# Editing a minibinder against a Caldicellulosiruptor DNA polymerase beta domain protein

Target, a DNA polymerase beta domain protein region from Caldicellulosiruptor: MKFGIEDTIFEKIIELIRNEKSIKKAILFGSRARGDYKNNSDIDIAIVVDGETTAGFKLDLDEAAGLYKVDIIELDKLEDEVFKNKILKEGIVIFERGV

Starting binder, 92 residues: SYSEEEVERITRRVVRELSERLRELVEEHPDDPERGLKWLRRQVKKRVKEKISGSVSEDQRAEIILRSFKRLKKLMREVLEEVKAKKKAAQQ

Folding the sequences together gives this model.
């Protein structure tokens, strides 16, 4: 288990993110990053994207997550600076594409 | 390609057609939700394929499937919580 997420599900989520070439970075945030999650808590992920994600990415991610609800946001499109800073403060980098 | 209204209309039809059977399947096998998820994945893709024309973009096909799957997965979670709540109440 990582962040209260079954290892096979978490590993598949990371694989999908890695294979989505436009994604430079992914940050887990919310209750699972803080450690105050429940079993049914959402999986909240902020992504940094250069360009666009493919049509199937969100679908594949949602299918891989089983019964979990997955919320994806694009960090650089957030206008709410307080929320963006909270993600950066509390979030855990779960993927970063190399230089 | 389809308008946003057409995408939403097709989504609502798929969700409506599958909701009753999905509820029954989840209620019959509350300890094996993967059974419902496997059935749902197959049925959403099948029903969307039956309802769209070949002119729909891959992006729009994926969007209809995603919306349908998210709504029906939400129904699954709600049904499982109902079963769980009834079981807990019966034990008290």
């Amino acid at each position: 288990m990582k962040f209260g997420i079954e290892d096979t599900i978490f590993e598949k989520i990371i694989e999908l993110i890695r294979n989505e070439k436009s994604i430079k970075k992914a940050i887990l945030f919310g209750s699972r990053a803080r450690g105050d999650y429940k079993n049914n808590s959402d999986i909240d992920i902020a992504i940094v994207v250069d360009g666009e994600t493919t049509a199937g990415f969100k679908l594949d991610l949602d299918e891989a997550a089983g019964l979990y609800k997955v919320d994806i946001i694009e960090l650089d499109k957030l206008e709410d600076e307080v929320f963006k800073n909270k993600i950066l403060k509390e979030g855990i980098v779960i993927f970063e594409r190399g230089v | 390609s389809y308008s946003e209204e057409e995408v939403e209309r097709i989504t609502r039809r798929v969700v409506r057609e599958l909701s009753e059977r999905l509820r029954e399947l989840v209620e019959e096998h509350p300890d094996d939700p993967e059974r419902g998820l496997k059935w749902l994945r197959r049925q959403v893709k099948k029903r969307v394929k039956e309802k769209i024309s070949g002119s729909v973009s891959e992006d729009q096909r994926a969007e209809i499937i995603l919306r349908s799957f998210k709504r029906l997965k939400k129904l699954m979670r709600e049904v499982l919580e109902e079963v769980k709540a009834k079981k807990k109440a019966a034990q008290q």

The site centred on a target helix carrying hydrophobic L59 and acidic D62 and E63, followed by a loop containing G66, L67 and Y68. The binder met it with helices 2 and 3. All structures and binding outcomes here were predicted computationally, not measured. Each round edited the parent, meaning the best design so far.

## Round 1: F69D+M76L

The predicted call on F69D+M76L was reduced binding. In helix 3, F69 had rested against target D62 and E63, so aspartate put negative charge beside two acids, while L76 only grazed target L67. Repulsion was a plausible cause, though neither edit was isolated.

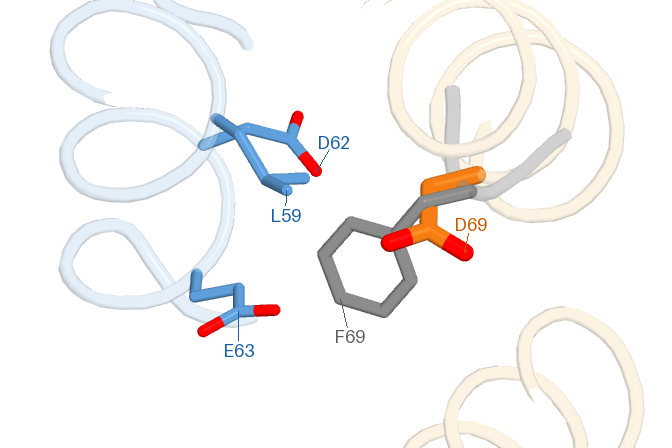
F69D beside target L59, D62 and E63, with the old side chain gray, the new one orange and target residues blue. These views use one predicted model apiece and draw its polar contacts as dashes; some don't hold up in repeat predictions, and the text doesn't count them.

## Round 2: L37V+L66V

Under L37V+L66V, predicted affinity fell sharply. Binder L37, in helix 2, had touched target G66 and L67, and binder L66, in helix 3, had covered target K58, L59 and D62. The variant could not be placed reliably, so insufficient reach by the valines was only a guess.

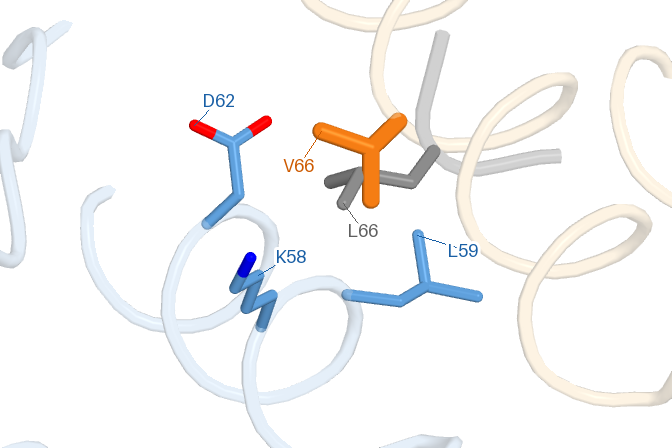
L66V with target K58, L59 and D62.

## Round 3: L37N

With L37N, the binder's modelled hold loosened. Asparagine still met target L67 but lost G66, and nearby binder R41 moved its backbone hydrogen bond from target E63 to D62. A polar amide probably suited this greasy loop less well than leucine.

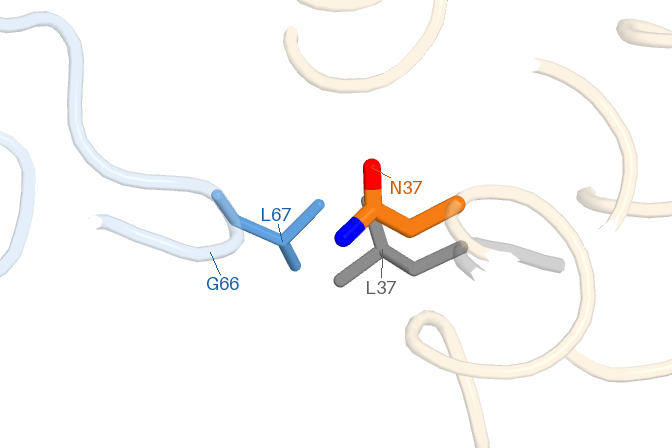
L37N with target G66 and L67.

## Round 4: K45R+M76I

The K45R+M76I variant's predicted grip was tighter, and it became the parent. In helix 2, R45 kept lysine's salt bridge to target E63, while I76 took over methionine's contact with target L67. The partners were unchanged, so the contacts did not explain the gain or assign it to either edit.

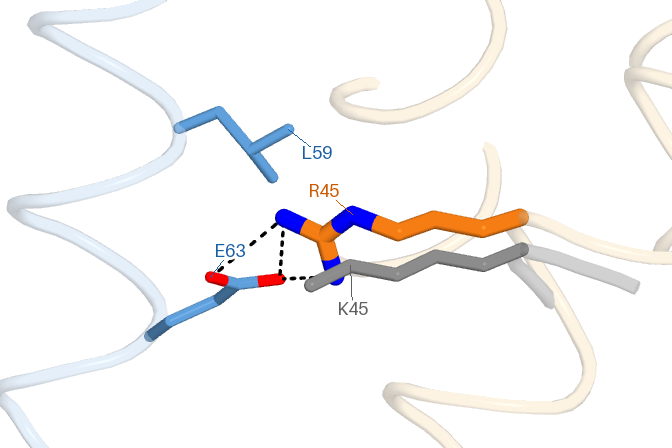
K45R with target L59 and E63.

## Round 5: I65L

I65L helped predicted binding and was carried forward. Both side chains at this helix 3 position lay against target L59. Leucine branches farther from the backbone and generally suits helices better, which may have improved the fit.

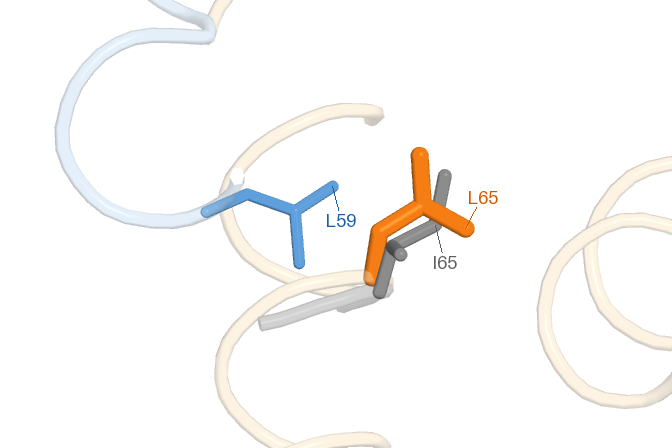
I65L with target L59.

## Round 6: I76M

The effect of I76M on computed binding was detrimental, so I76 stayed. Either residue touched target L67, but the less flexible isoleucine may have offered a steadier surface. Because R45 remained, this reversion showed that I76 contributed in its own right.

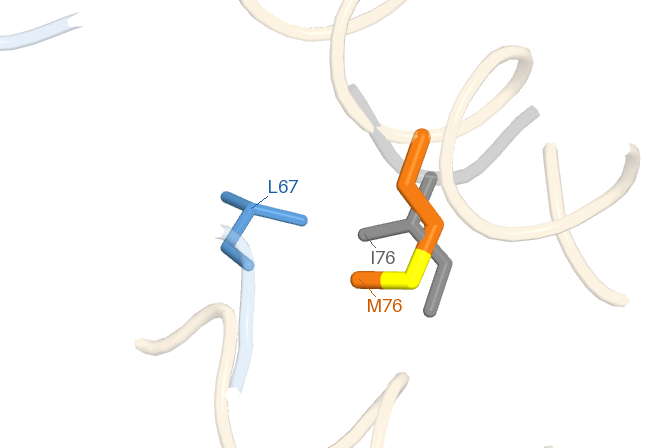
I76M with target L67.

## Round 7: R45N+A62M

For R45N+A62M, the prediction was greatly reduced binding. Short, neutral N45 gave up the salt bridge to target E63. In helix 3, M62 kept alanine's contact with target A55 and added G56. The missing charge pair seemed the likelier culprit, though the edits were not separated.

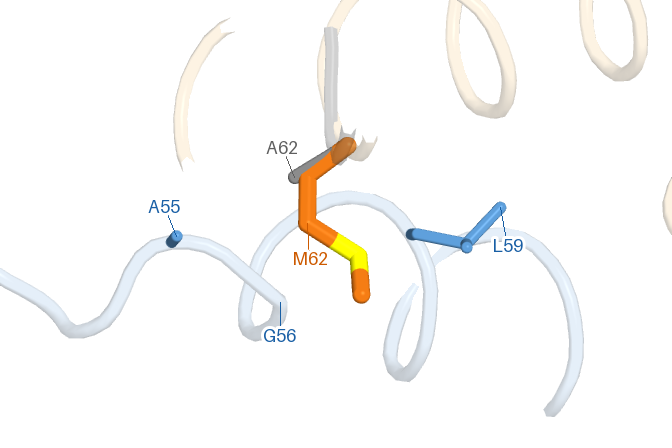
A62M with target A55, G56 and L59.

## Round 8: F69Q+K73R

Under F69Q+K73R, expected affinity dropped steeply. Q69 traded packing against target L59, D62 and E63 for a hydrogen bond to E63. R73 retained the salt bridge to target D62 but lost lysine's hydrogen bonds to the backbone of target D62, G66 and Y68. Arginine's broad, flat tip perhaps could not fit where lysine's compact ammonium group had.

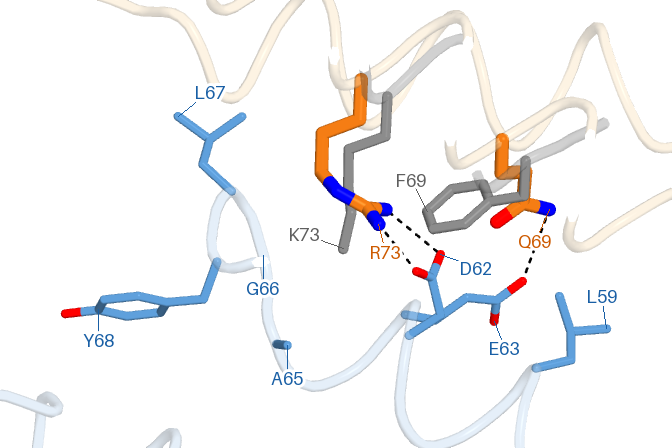
K73R and F69Q with target L59, D62, E63 and A65 through Y68.

## Round 9: A62K+F69M

With A62K+F69M, the predicted hold slackened. K62 reached beyond target A55 to G56 and L59, but M69 only brushed target D62, and binder K70 lost its salt bridge to that acid. The added reach apparently did not offset the losses.

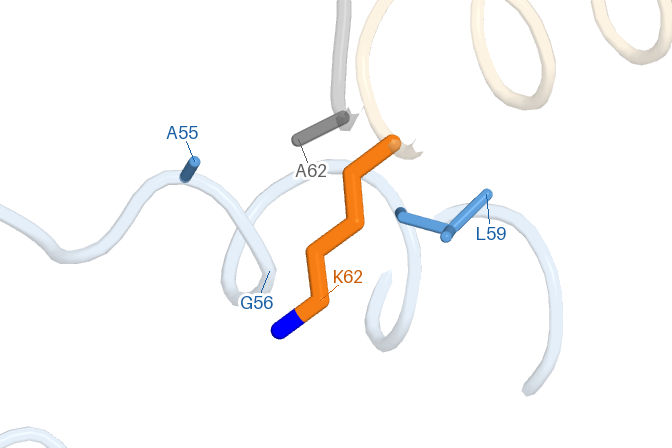
A62K with target A55, G56 and L59.

## Round 10: P33T

The P33T variant's modelled grip was looser than the parent's. Both residues touched target L67, so the contacts offered no explanation. Proline's rigidity may have helped shape this part of helix 2.

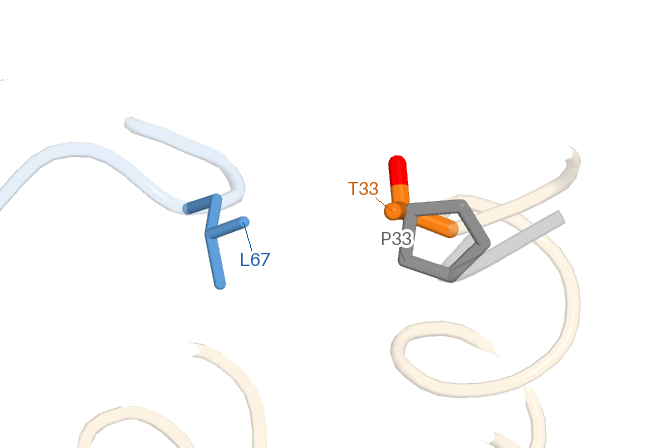
P33T with target L67.

## Round 11: L37F+D59I

L37F+D59I hurt predicted binding. F37 still lay against target G66 and L67, and binder position 59, in helix 3, hardly reached target A55 before or after. Binder R41 lost its hydrogen bond to the backbone of target E63, possibly disturbed by the bulkier ring nearby.

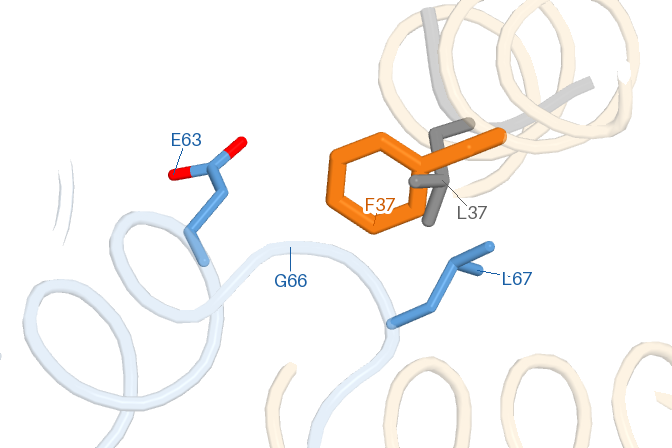
L37F with target E63, G66 and L67.

## Round 12: L65V+R77Q

The computed effect of L65V+R77Q on binding was strongly detrimental. V65 still touched target L59, and Q77, in helix 3, preserved the hydrogen bond to the backbone of target L67. Binder K70 lost its salt bridge to target D62, but the contacts poorly explained so large a drop.

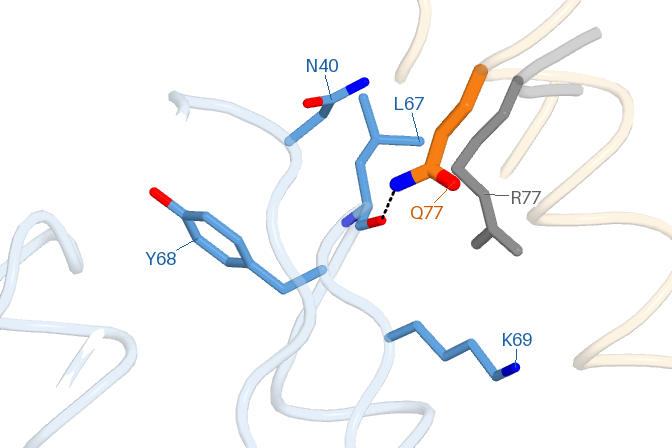
R77Q with target N40, L67, Y68 and K69.

## Round 13: A62Y+F69A

The predicted call on A62Y+F69A was enhanced binding, and both edits entered the parent. Y62 spread over target A55, G56 and L59, where alanine had met only A55. A69 surrendered most of phenylalanine's packing, while binder L66 gained contact with target D62, and binder K73 with target G66.

Tyrosine's broad ring may have compensated while the small alanine let the helix settle. Binder K70 again lost its salt bridge, which suggested that this link was dispensable.

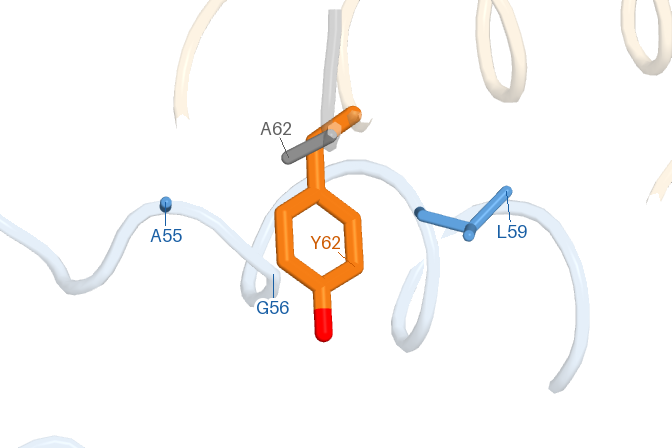
A62Y with target A55, G56 and L59.

## Round 14: R77W

Under R77W, predicted affinity held about steady, and the parent kept R77. Tryptophan maintained the hydrogen bond to the backbone of target L67 and added packing against target N40 and L67, while binder K73 stopped packing against target G66. The new contacts brought no clear net benefit.

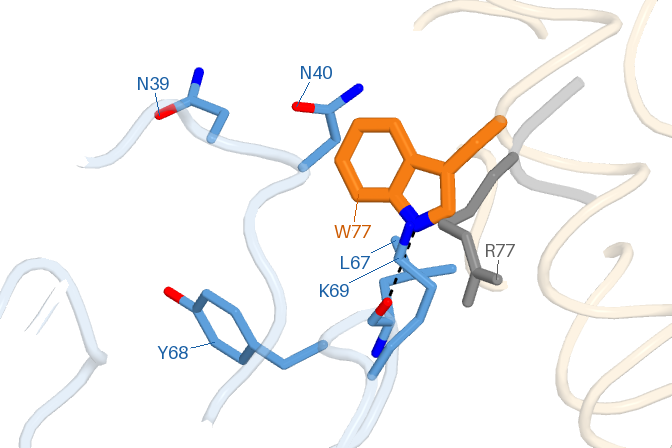
R77W with target N39, N40, L67, Y68 and K69.

## Round 15: L65Y+R77E

With L65Y+R77E, the modelled hold loosened drastically. In the parent, L65 had met target L59 and R77 had bonded to the backbone of target L67, but the variant had no dependable bound arrangement. Crowding by tyrosine was one possibility, and glutamate's inability to donate a hydrogen bond was another.

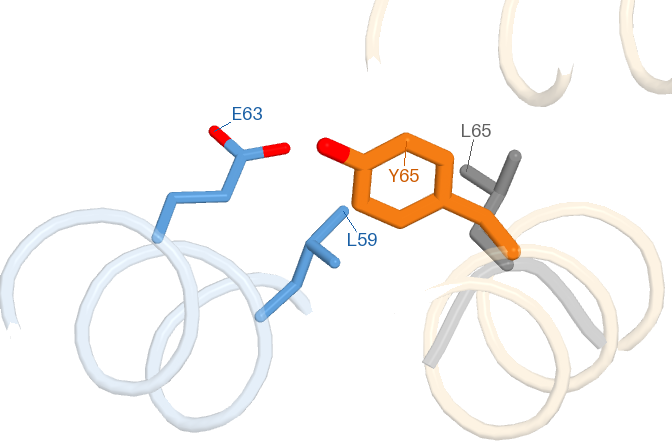
L65Y laid onto the parent's pose, with target L59 and E63.

## Round 16: Y62A+L65I

The Y62A+L65I variant's predicted grip was weaker, so neither reversion was kept. A62 only skimmed target G56 and L59, while I65 still touched target L59. This fitted a useful role for tyrosine, although round 5 suggested that isoleucine could explain some or all of the loss.

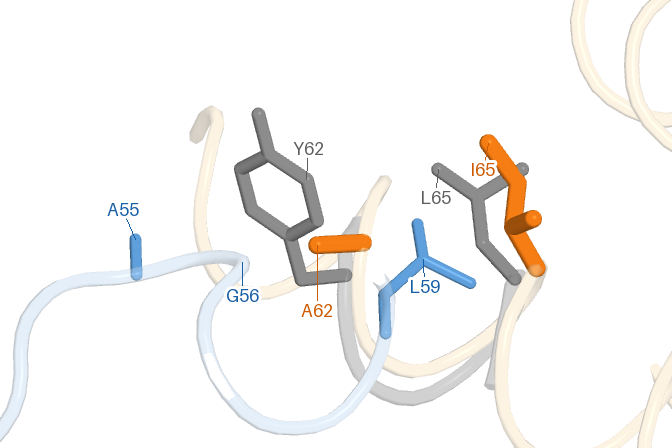
Y62A and L65I with target A55, G56 and L59.

## The resulting design: K45R+A62Y+I65L+F69A+M76I

The best design came from round 13 and was predicted to bind far better than the start, with a confidently modelled interface.

Final sequence: SYSEEEVERITRRVVRELSERLRELVEEHPDDPERGLKWLRRQVRKRVKEKISGSVSEDQRYEILLRSAKRLKKLIREVLEEVKAKKKAAQQ

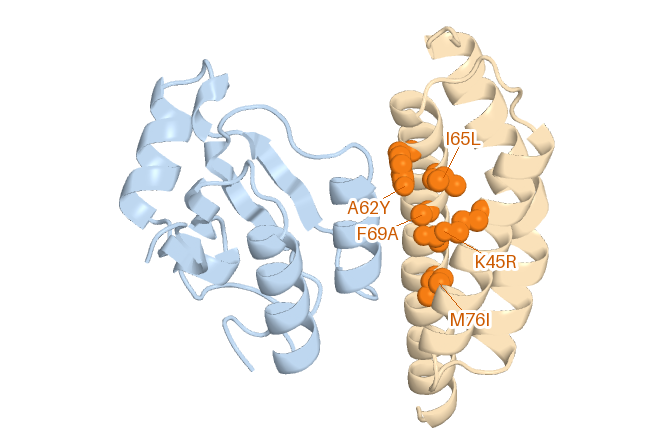
The whole final complex, with the target pale blue, the binder pale orange and side chains that differ from the start as orange spheres.

## What this target wants from a binder

The predictions favored hydrophobic cover on both sides of the target's acidic pair. Around target A55, G56 and L59, that meant binder leucines at 65 and 66, and tyrosine at 62 paired with alanine at 69. Around target L67, it meant binder P33, L37 and I76, with a hydrogen bond donor at 77, where arginine and tryptophan fared alike.

Between those patches, the predictions favored positive side chains: binder R41 and R45 against target E63, and binder K73 linking target D62 to the loop backbone.

They disfavored threonine at binder position 33, asparagine at 37, isoleucine at 65 and methionine at 76. On the less certain evidence of paired edits, they also argued against acids at 69 or 77, valines in place of the interface leucines, a short neutral residue at 45, and arginine in place of K73.